Q: How can a helical binder grip both a greasy helix and a sheet where aromatic side chains lie among charged ones? That is the problem posed by this target, a secreted protein or one domain of it.

Target: MKAALTISLLLAALAAAPATHAATPTIAPPGTATLEALLACKAGSNFSAADAIDALQAAGLAKKPGGTFEPEDKPVALFGGTVTSADVNVAEGEKSIFVYLNGVDSQRLAKSWSVTTVNEHANTEEPSYVKRIDKRHTLHVIAGDDYEGYSAAVKCQITP

Starting 85-residue minibinder: GREAVERRIEDFQRDLRKTAFYRVLLRVHHQLRSGRLLGDPARGRRIAAELFAEGMEDPDIRREKEHWMRLAAEIEEAVEALLAA

Here is the predicted structure of the unmutated complex.
């Protein structure tokens, strides 16, 4: 059976999504402030998954069949890039909020946020960065995917 | 030839990305990568498996999975034939 190569071809489609240039800087739409705070680990630890979903929707992202959040009609700008997809996960007592971005690279974003510690577990040529904000919050600035689907990702991880 | 296989891959990727099944795969990918970044790949695999199973509760997504896995296998065979040439 060739299941491993078949799965690799399916996963390769993840990287080939609209990996386009951020040709024009965009100004974040008015609904993004709560989402930005959540993603930058600045919103405390008491929000629910429903609160995070509300913030994604207020920023102009809609939950699609299959479970990810994506822009609907207009591009969504965050952190100097444009959003390709986002997600919220609650599992094993932890909450996490991710966004995937094009038009900004992880090293530049990490530097601007003073998130300078290289994540030793990333084990990739392009560095990913991590900063423990406090005992419950860890902020990740994640290298672009080798499949060219996004140029950087931001994740706020909240532990109990 | 090579051009025909490359076009099949491009069409496959373009069409797959429009599907709910692809969004389940994206969630699985996120958790597998997250497990590596946290130094706990086994946890990443467990959460990814749960998300995949959740997606497969939808019969429409199950039918998409069967369809796209069959197409991927056909493309895989075409690629292997090119490389053997």
């Amino acid at each position: 059976m060739k299941a491993a190569l078949t799965i690799s071809l399916l996963l390769a489609a993840l990287a080939a999504a609209p990996a386009t240039h951020a040709a024009t800087p965009t100004i974040a739409p008015p609904g993004t402030a709560t989402l930005e705070a959540l993603l930058a680990c600045k919103a405390g630890s008491n929000f629910s998954a429903a609160d995070a979903i509300d913030a994604l929707q207020a920023a102009g992202l809609a939950k699609k069949p299959g479970g990810t959040f994506e822009p609907e009609d207009k591009p969504v700008a965050l952190f100097g890039g444009t959003v390709t997809s986002a997600d919220v996960n609650v599992a094993e007592g932890e909450k996490s909020i991710f966004v995937y971005l094009n038009g900004v690279d992880s090293q530049r974003l990490a530097k601007s946020w003073s998130v300078t510690t290289v994540n030793e577990h990333a084990n990739t040529e392009e560095p990913s960065y991590v900063k423990r904000i406090d005992k419950r919050h860890t902020l990740h600035v994640i290298a672009g995917d080798d499949y060219e689907g996004y140029s950087a990702a931001v994740k706020c991880q909240i532990t109990p | 030839g090579r051009e025909a296989v490359e076009r099949r891959i491009e069409d496959f990727q373009r069409d797959l990305r429009k599907t709910a099944f692809y969004r389940v795969l994206l969630r699985v990918h996120h958790q597998l990568r997250s497990g590596r970044l946290l130094g706990d790949p086994a946890r990443g695999r467990r959460i990814a498996a749960e998300l995949f199973a959740e997606g497969m509760e939808d019969p429409d997504i199950r039918r998409e999975k069967e369809h796209w896995m069959r197409l991927a296998a056909e493309i895989e065979e075409a690629v292997e034939a090119l490389l053997a040439a």

A: The structures and outcomes discussed here all come from computation, not from experiment. Each variant is compared with the parent, the best design so far.

Q: What do the binder changes A20Y and R46K do? A20 rests on target P65, and R46 forms a salt bridge with target E92.

A: The variant scores below the parent. Y20 still meets P65, but K46 finds no lasting partner, and binder R43 also loses its bridge to E92. Weaker charge pairing may be responsible, though the tyrosine could contribute.

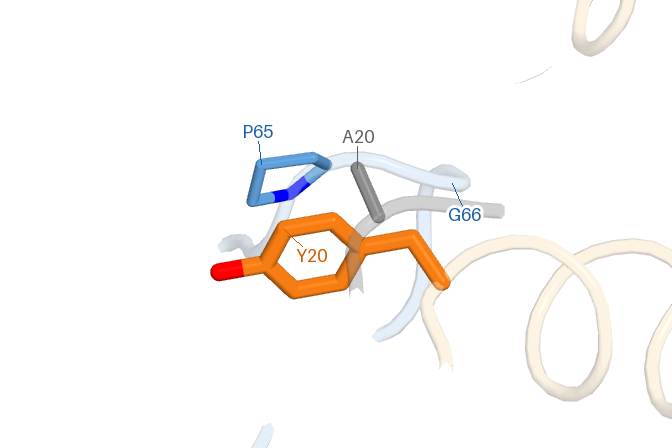
A20Y beside target P65 and G66, with the old side chain gray, the new one orange and target residues blue. The close-ups each come from a single predicted structure, whose polar contacts are dashed; a bond that most other predictions lack is treated as absent in the text.

Q: And R33H with E76R? R33 bonds to target A143, D145 and Y150, while E76 touches target K2, L5 and T6.

A: They come out about level with the parent. H33 only grazes target Y100, I142 and Y150, and R76 grazes L9. The contacts do not explain why losing so much costs so little.

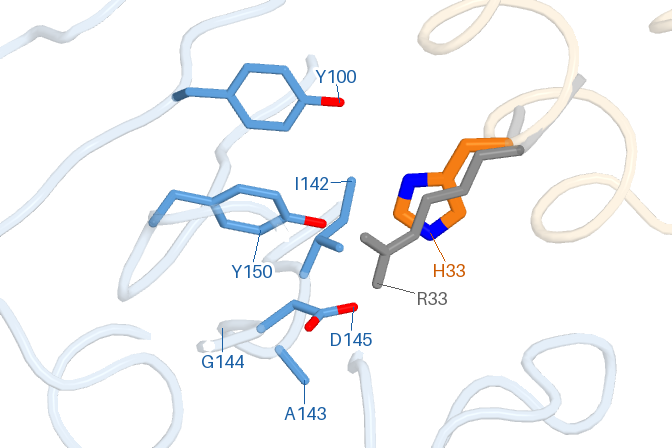
R33H with target Y100, I142, A143, D145 and Y150.

Q: What about A73N and E77R, whose original residues just brush target T6 and K2, respectively?

A: The score is essentially unchanged. N73 hydrogen-bonds to T6, and R77 has no stable contact. An exposed hydrogen bond may gain little over bonding to water.

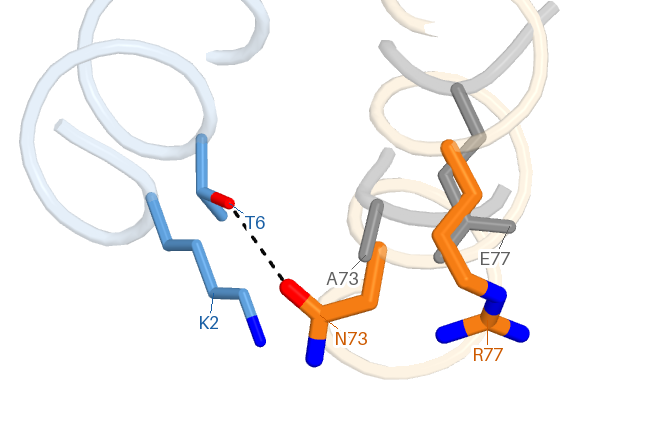
A73N and E77R near target K2 and T6.

Q: V24 lies against target G66. How does V24I fare?

A: It is predicted to destabilize the complex. I24 keeps that contact and binder R27 gains a bond to the G66 backbone, but binder H30 leaves target F98. The extra carbon may shift how the helix sits.

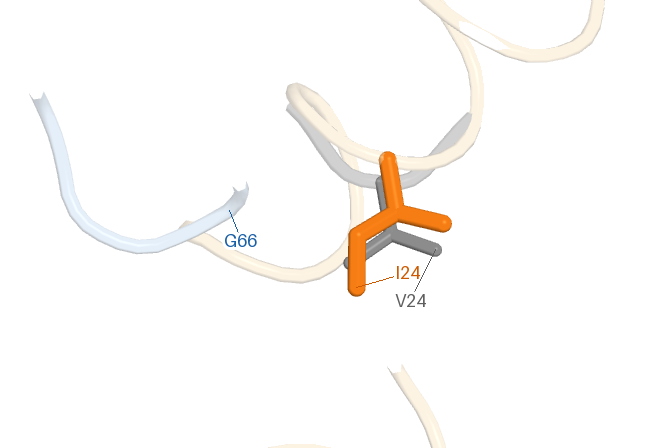
V24I against target G66.

Q: E50 has no consistent target partner. What does E50Q do?

A: It ties with the parent, roughly. Q50 has no partner either, which probably explains the indifference.

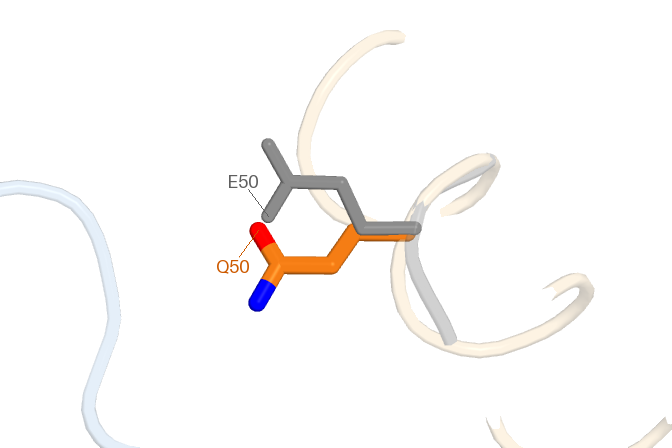
E50Q, with no target residue close enough to draw.

Q: Suppose V24T, at that G66 contact, comes with M69F, where the methionine touches target T6?

A: The pair comes out behind in the prediction. T24 makes a backbone hydrogen bond with G66, while F69 packs against target L10 and binder L25 loses its hold there. The ring may displace useful packing, or position 24 may again be sensitive.

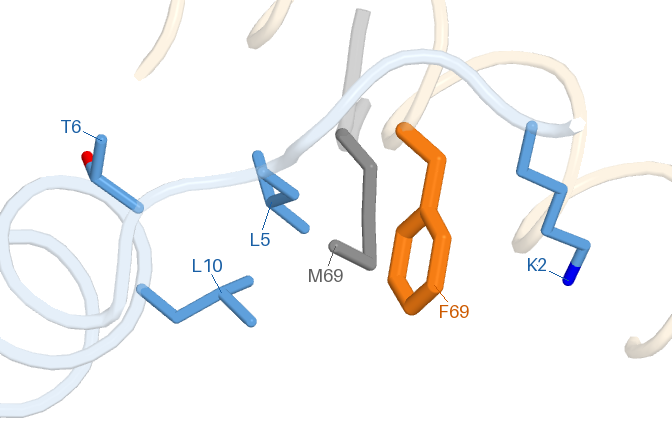
M69F among target K2, L5, T6 and L10.

Q: L16 contacts target L10, and A20 contacts P65. What happens with L16F and A20I?

A: This variant is inferior by the score. F16 reaches target L10 and A13, and I20 stays on P65. No contact is lost, so the cause is unclear, although both side chains add bulk where room may be limited.

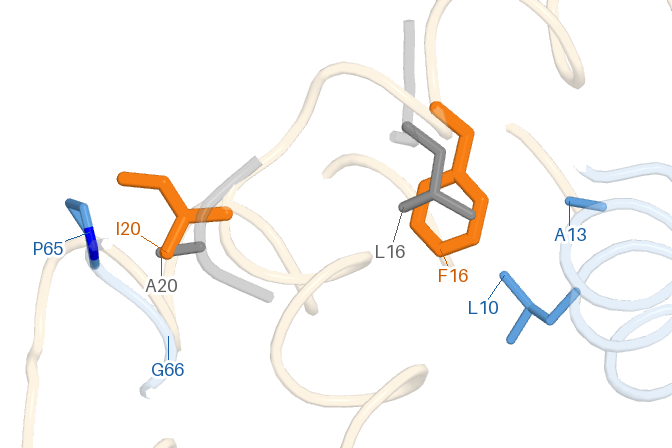
L16F and A20I with target L10, A13, P65 and G66.

Q: What of L38E with L51Y? L38 leans on target H140 and Q157, and L51 skims target N89.

A: The variant scores above the parent and replaces it. E38 forms a salt bridge with target K155, despite the like charge of target E94 nearby, and Y51 hydrogen-bonds to N89. Polar partners plausibly suit this part of the sheet, but the credit cannot be divided.

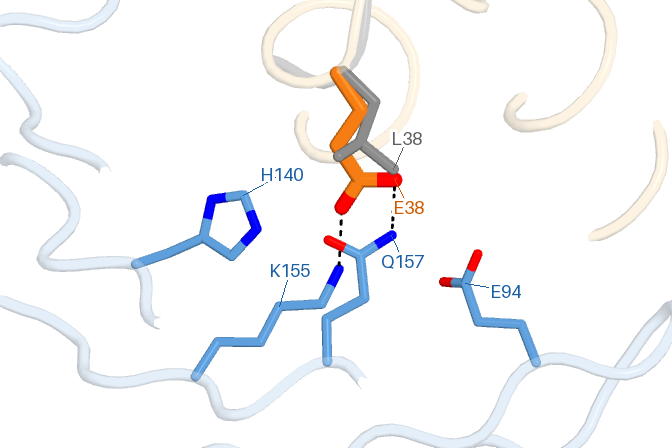
L38E with target E94, H140, K155 and Q157.

Q: H30 packs against target F98 and Y100 and hydrogen-bonds to the latter. How does H30R compare?

A: It is expected to be a stronger binder and becomes the parent. R30 keeps contact with Y100, hydrogen-bonds to target S85 and bridges target D87 and E148, while binder R27 gives up its D87 bridge. Arginine's length and positive charge seem to let it serve both acids.

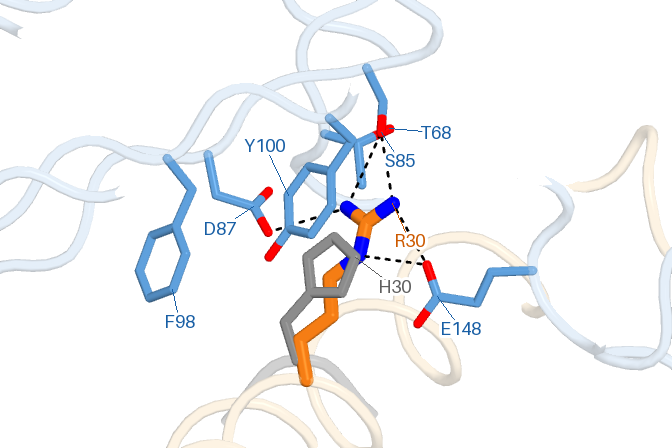
H30R with target S85, D87, F98, Y100 and E148.

Q: And Q31P with G39L? Q31 lightly touches target N89 and F98, and loop residue G39 grazes target H121.

A: The variant falls far behind in the prediction. P31 packs on F98 and L39 on H121, but binder H29 loses target D145 and E148. Proline lacks the backbone NH that a helix needs, and leucine restricts a loop more than glycine does, so either could distort the binder.

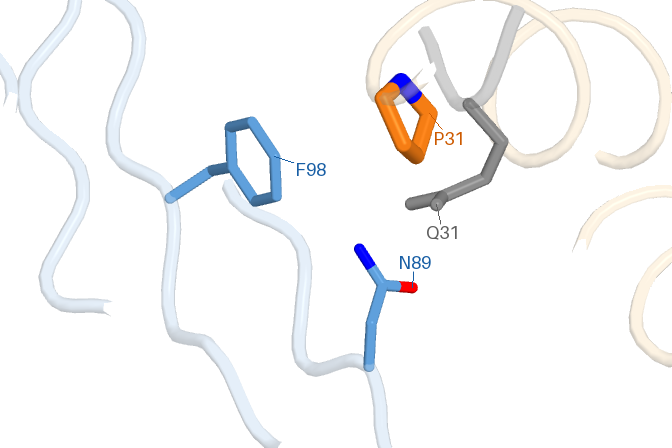
Q31P near target N89 and F98.

Q: What follows from V24P and E76Y? V24 sits on target G66, while E76 touches target L5 and hydrogen-bonds to T6.

A: The result scores below the parent. P24 remains on G66, and Y76 covers target L5 and L9 without the T6 bond. Binder A20 and Y22 lose contact with target P65 and A13, respectively, suggesting a disturbance near position 24, though Y76 may share the blame.

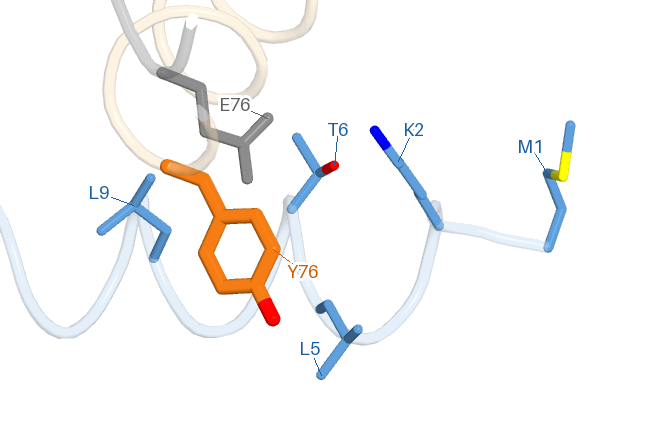
E76Y with target K2, L5, T6 and L9.

Q: R23 touches target K64, P65 and G66 and bridges E70, while R46 bridges target E92. How do R23N and R46H fare?

A: They are predicted to destabilize the complex. N23 retains only a bond to the P65 backbone, and H46 has no regular contact. These shorter, largely neutral side chains probably cannot replace the two salt bridges.

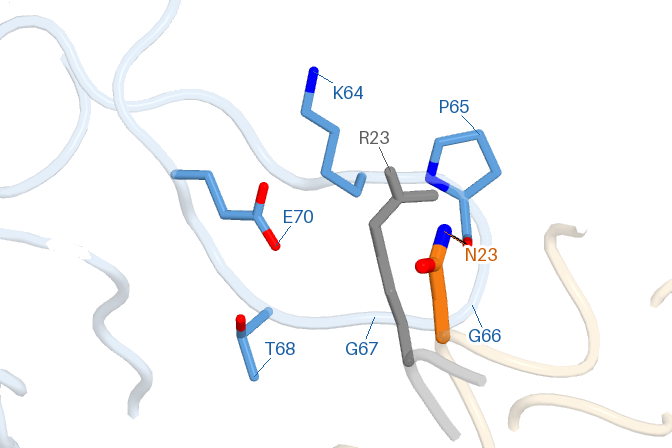
R23N beside target K64, P65, G66 and E70.

Q: What about L37E and R43A? L37 packs against target A122 and I142, with a backbone bond to N119. R43 bonds to the target's A91 backbone and bridges E92 and E94.

A: A weaker binder is expected. E37 keeps N119 and A122 but loses I142, and A43 loses all the arginine's partners. Both the missing hydrophobic contact and the missing positive charge are plausible causes.

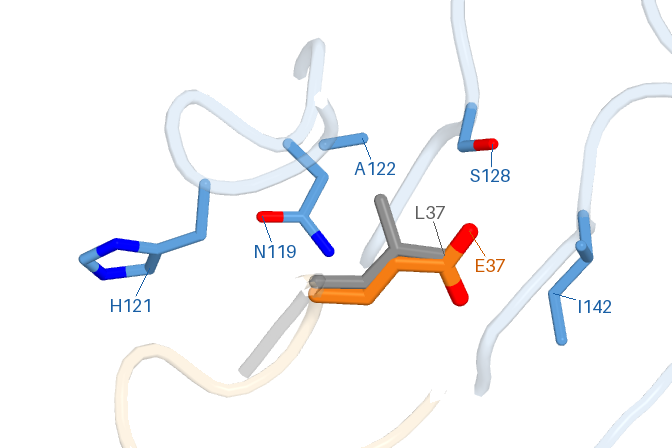
L37E with target N119, A122 and I142.

Q: In the present parent, E50 lies near the like charge of target E92. What does E50Q do here?

A: The score hardly moves. Q50 merely brushes target V90 and A91, so the repulsion it removes is probably small.

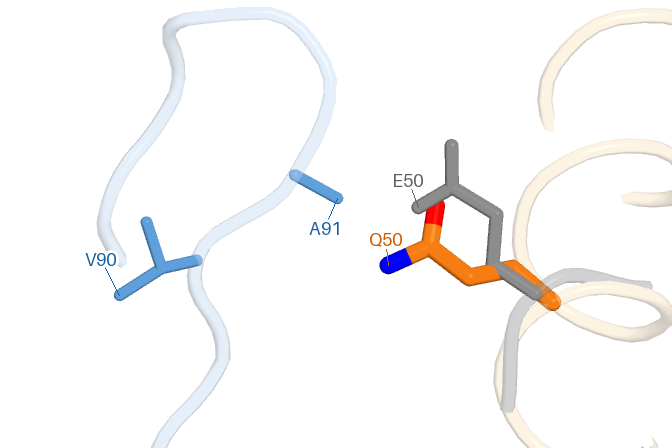
E50Q near target V90 and A91.

Q: And S34W with Y51L? S34 makes faint contact with target F98 and K155, and Y51 hydrogen-bonds to target N89.

A: This variant is superior by the score and is carried forward. W34 packs against target F98, H140, I142, A153, V154 and K155 and hydrogen-bonds to Y100, while the restored L51 rests on N89. The indole likely fills space that serine leaves empty, though its effect is not isolated.

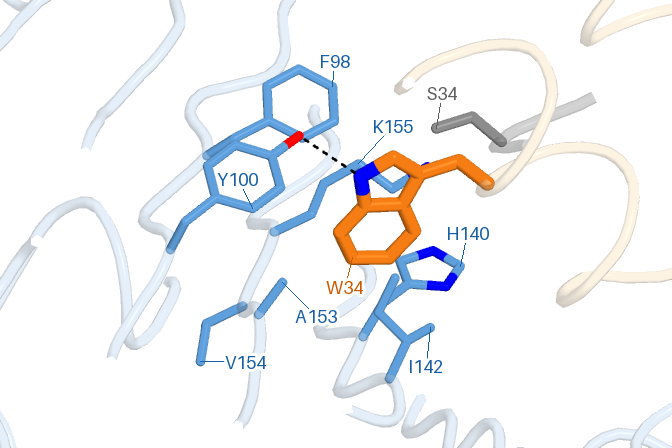
S34W among target F98, Y100, H140, I142, A153, V154 and K155.

Q: E50 now touches target A91 and remains near E92. What does E50D do?

A: It comes out about even, so the parent stays. The shorter D50 has no lasting target contact, again suggesting that this position contributes little.

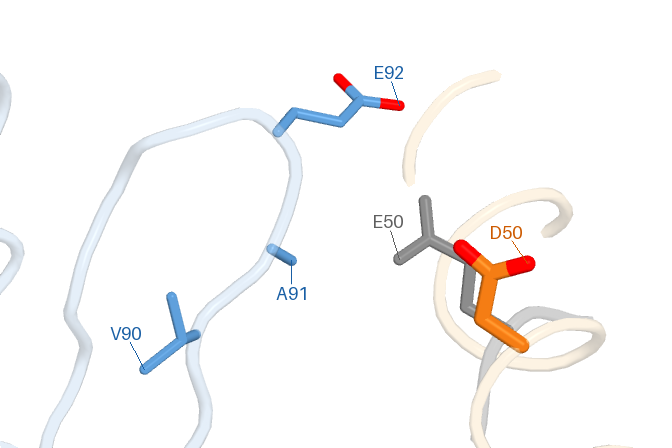
E50D near target V90, A91 and E92.

Q: Which design is best overall?

A: The one carrying H30R, S34W and L38E, with position 51 back to leucine. It scores far above the start, and its interface is predicted with confidence.

Final sequence: GREAVERRIEDFQRDLRKTAFYRVLLRVHRQLRWGRLEGDPARGRRIAAELFAEGMEDPDIRREKEHWMRLAAEIEEAVEALLAA

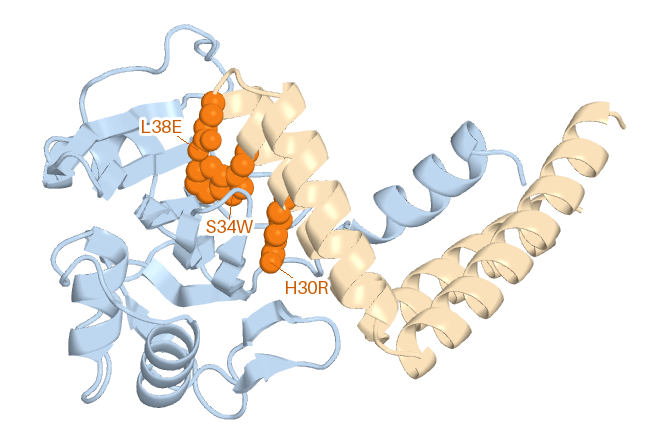
The final complex, with the target pale blue, the binder pale orange and side chains that differ from the start as orange spheres.

Q: What does this target want from a binder?

A: The predictions favor a second helix matched to the sheet: arginine at 30 for target D87 and E148, a large aromatic at 34 beside target F98, Y100 and I142, and an acid at 38 for target K155. Only R30 is supported by a change made alone.

They also favor keeping binder R23, R43 and R46 opposite target E70, E92 and E94, and L37 on target I142, although that evidence comes from paired changes. Binder F12, Y22, L25 and L26 provide hydrophobic cover for target L9, L10, A13 and L14.

At the target's P65 and G66 loop, the binder's A20 and V24 fare better than any variant replacing them. The predictions argue against adding bulk there, shortening those arginines, or combining a mid-helix proline with loss of the loop glycine at 39. Positions 50, 73 and 77 appear tolerant of the changes tried.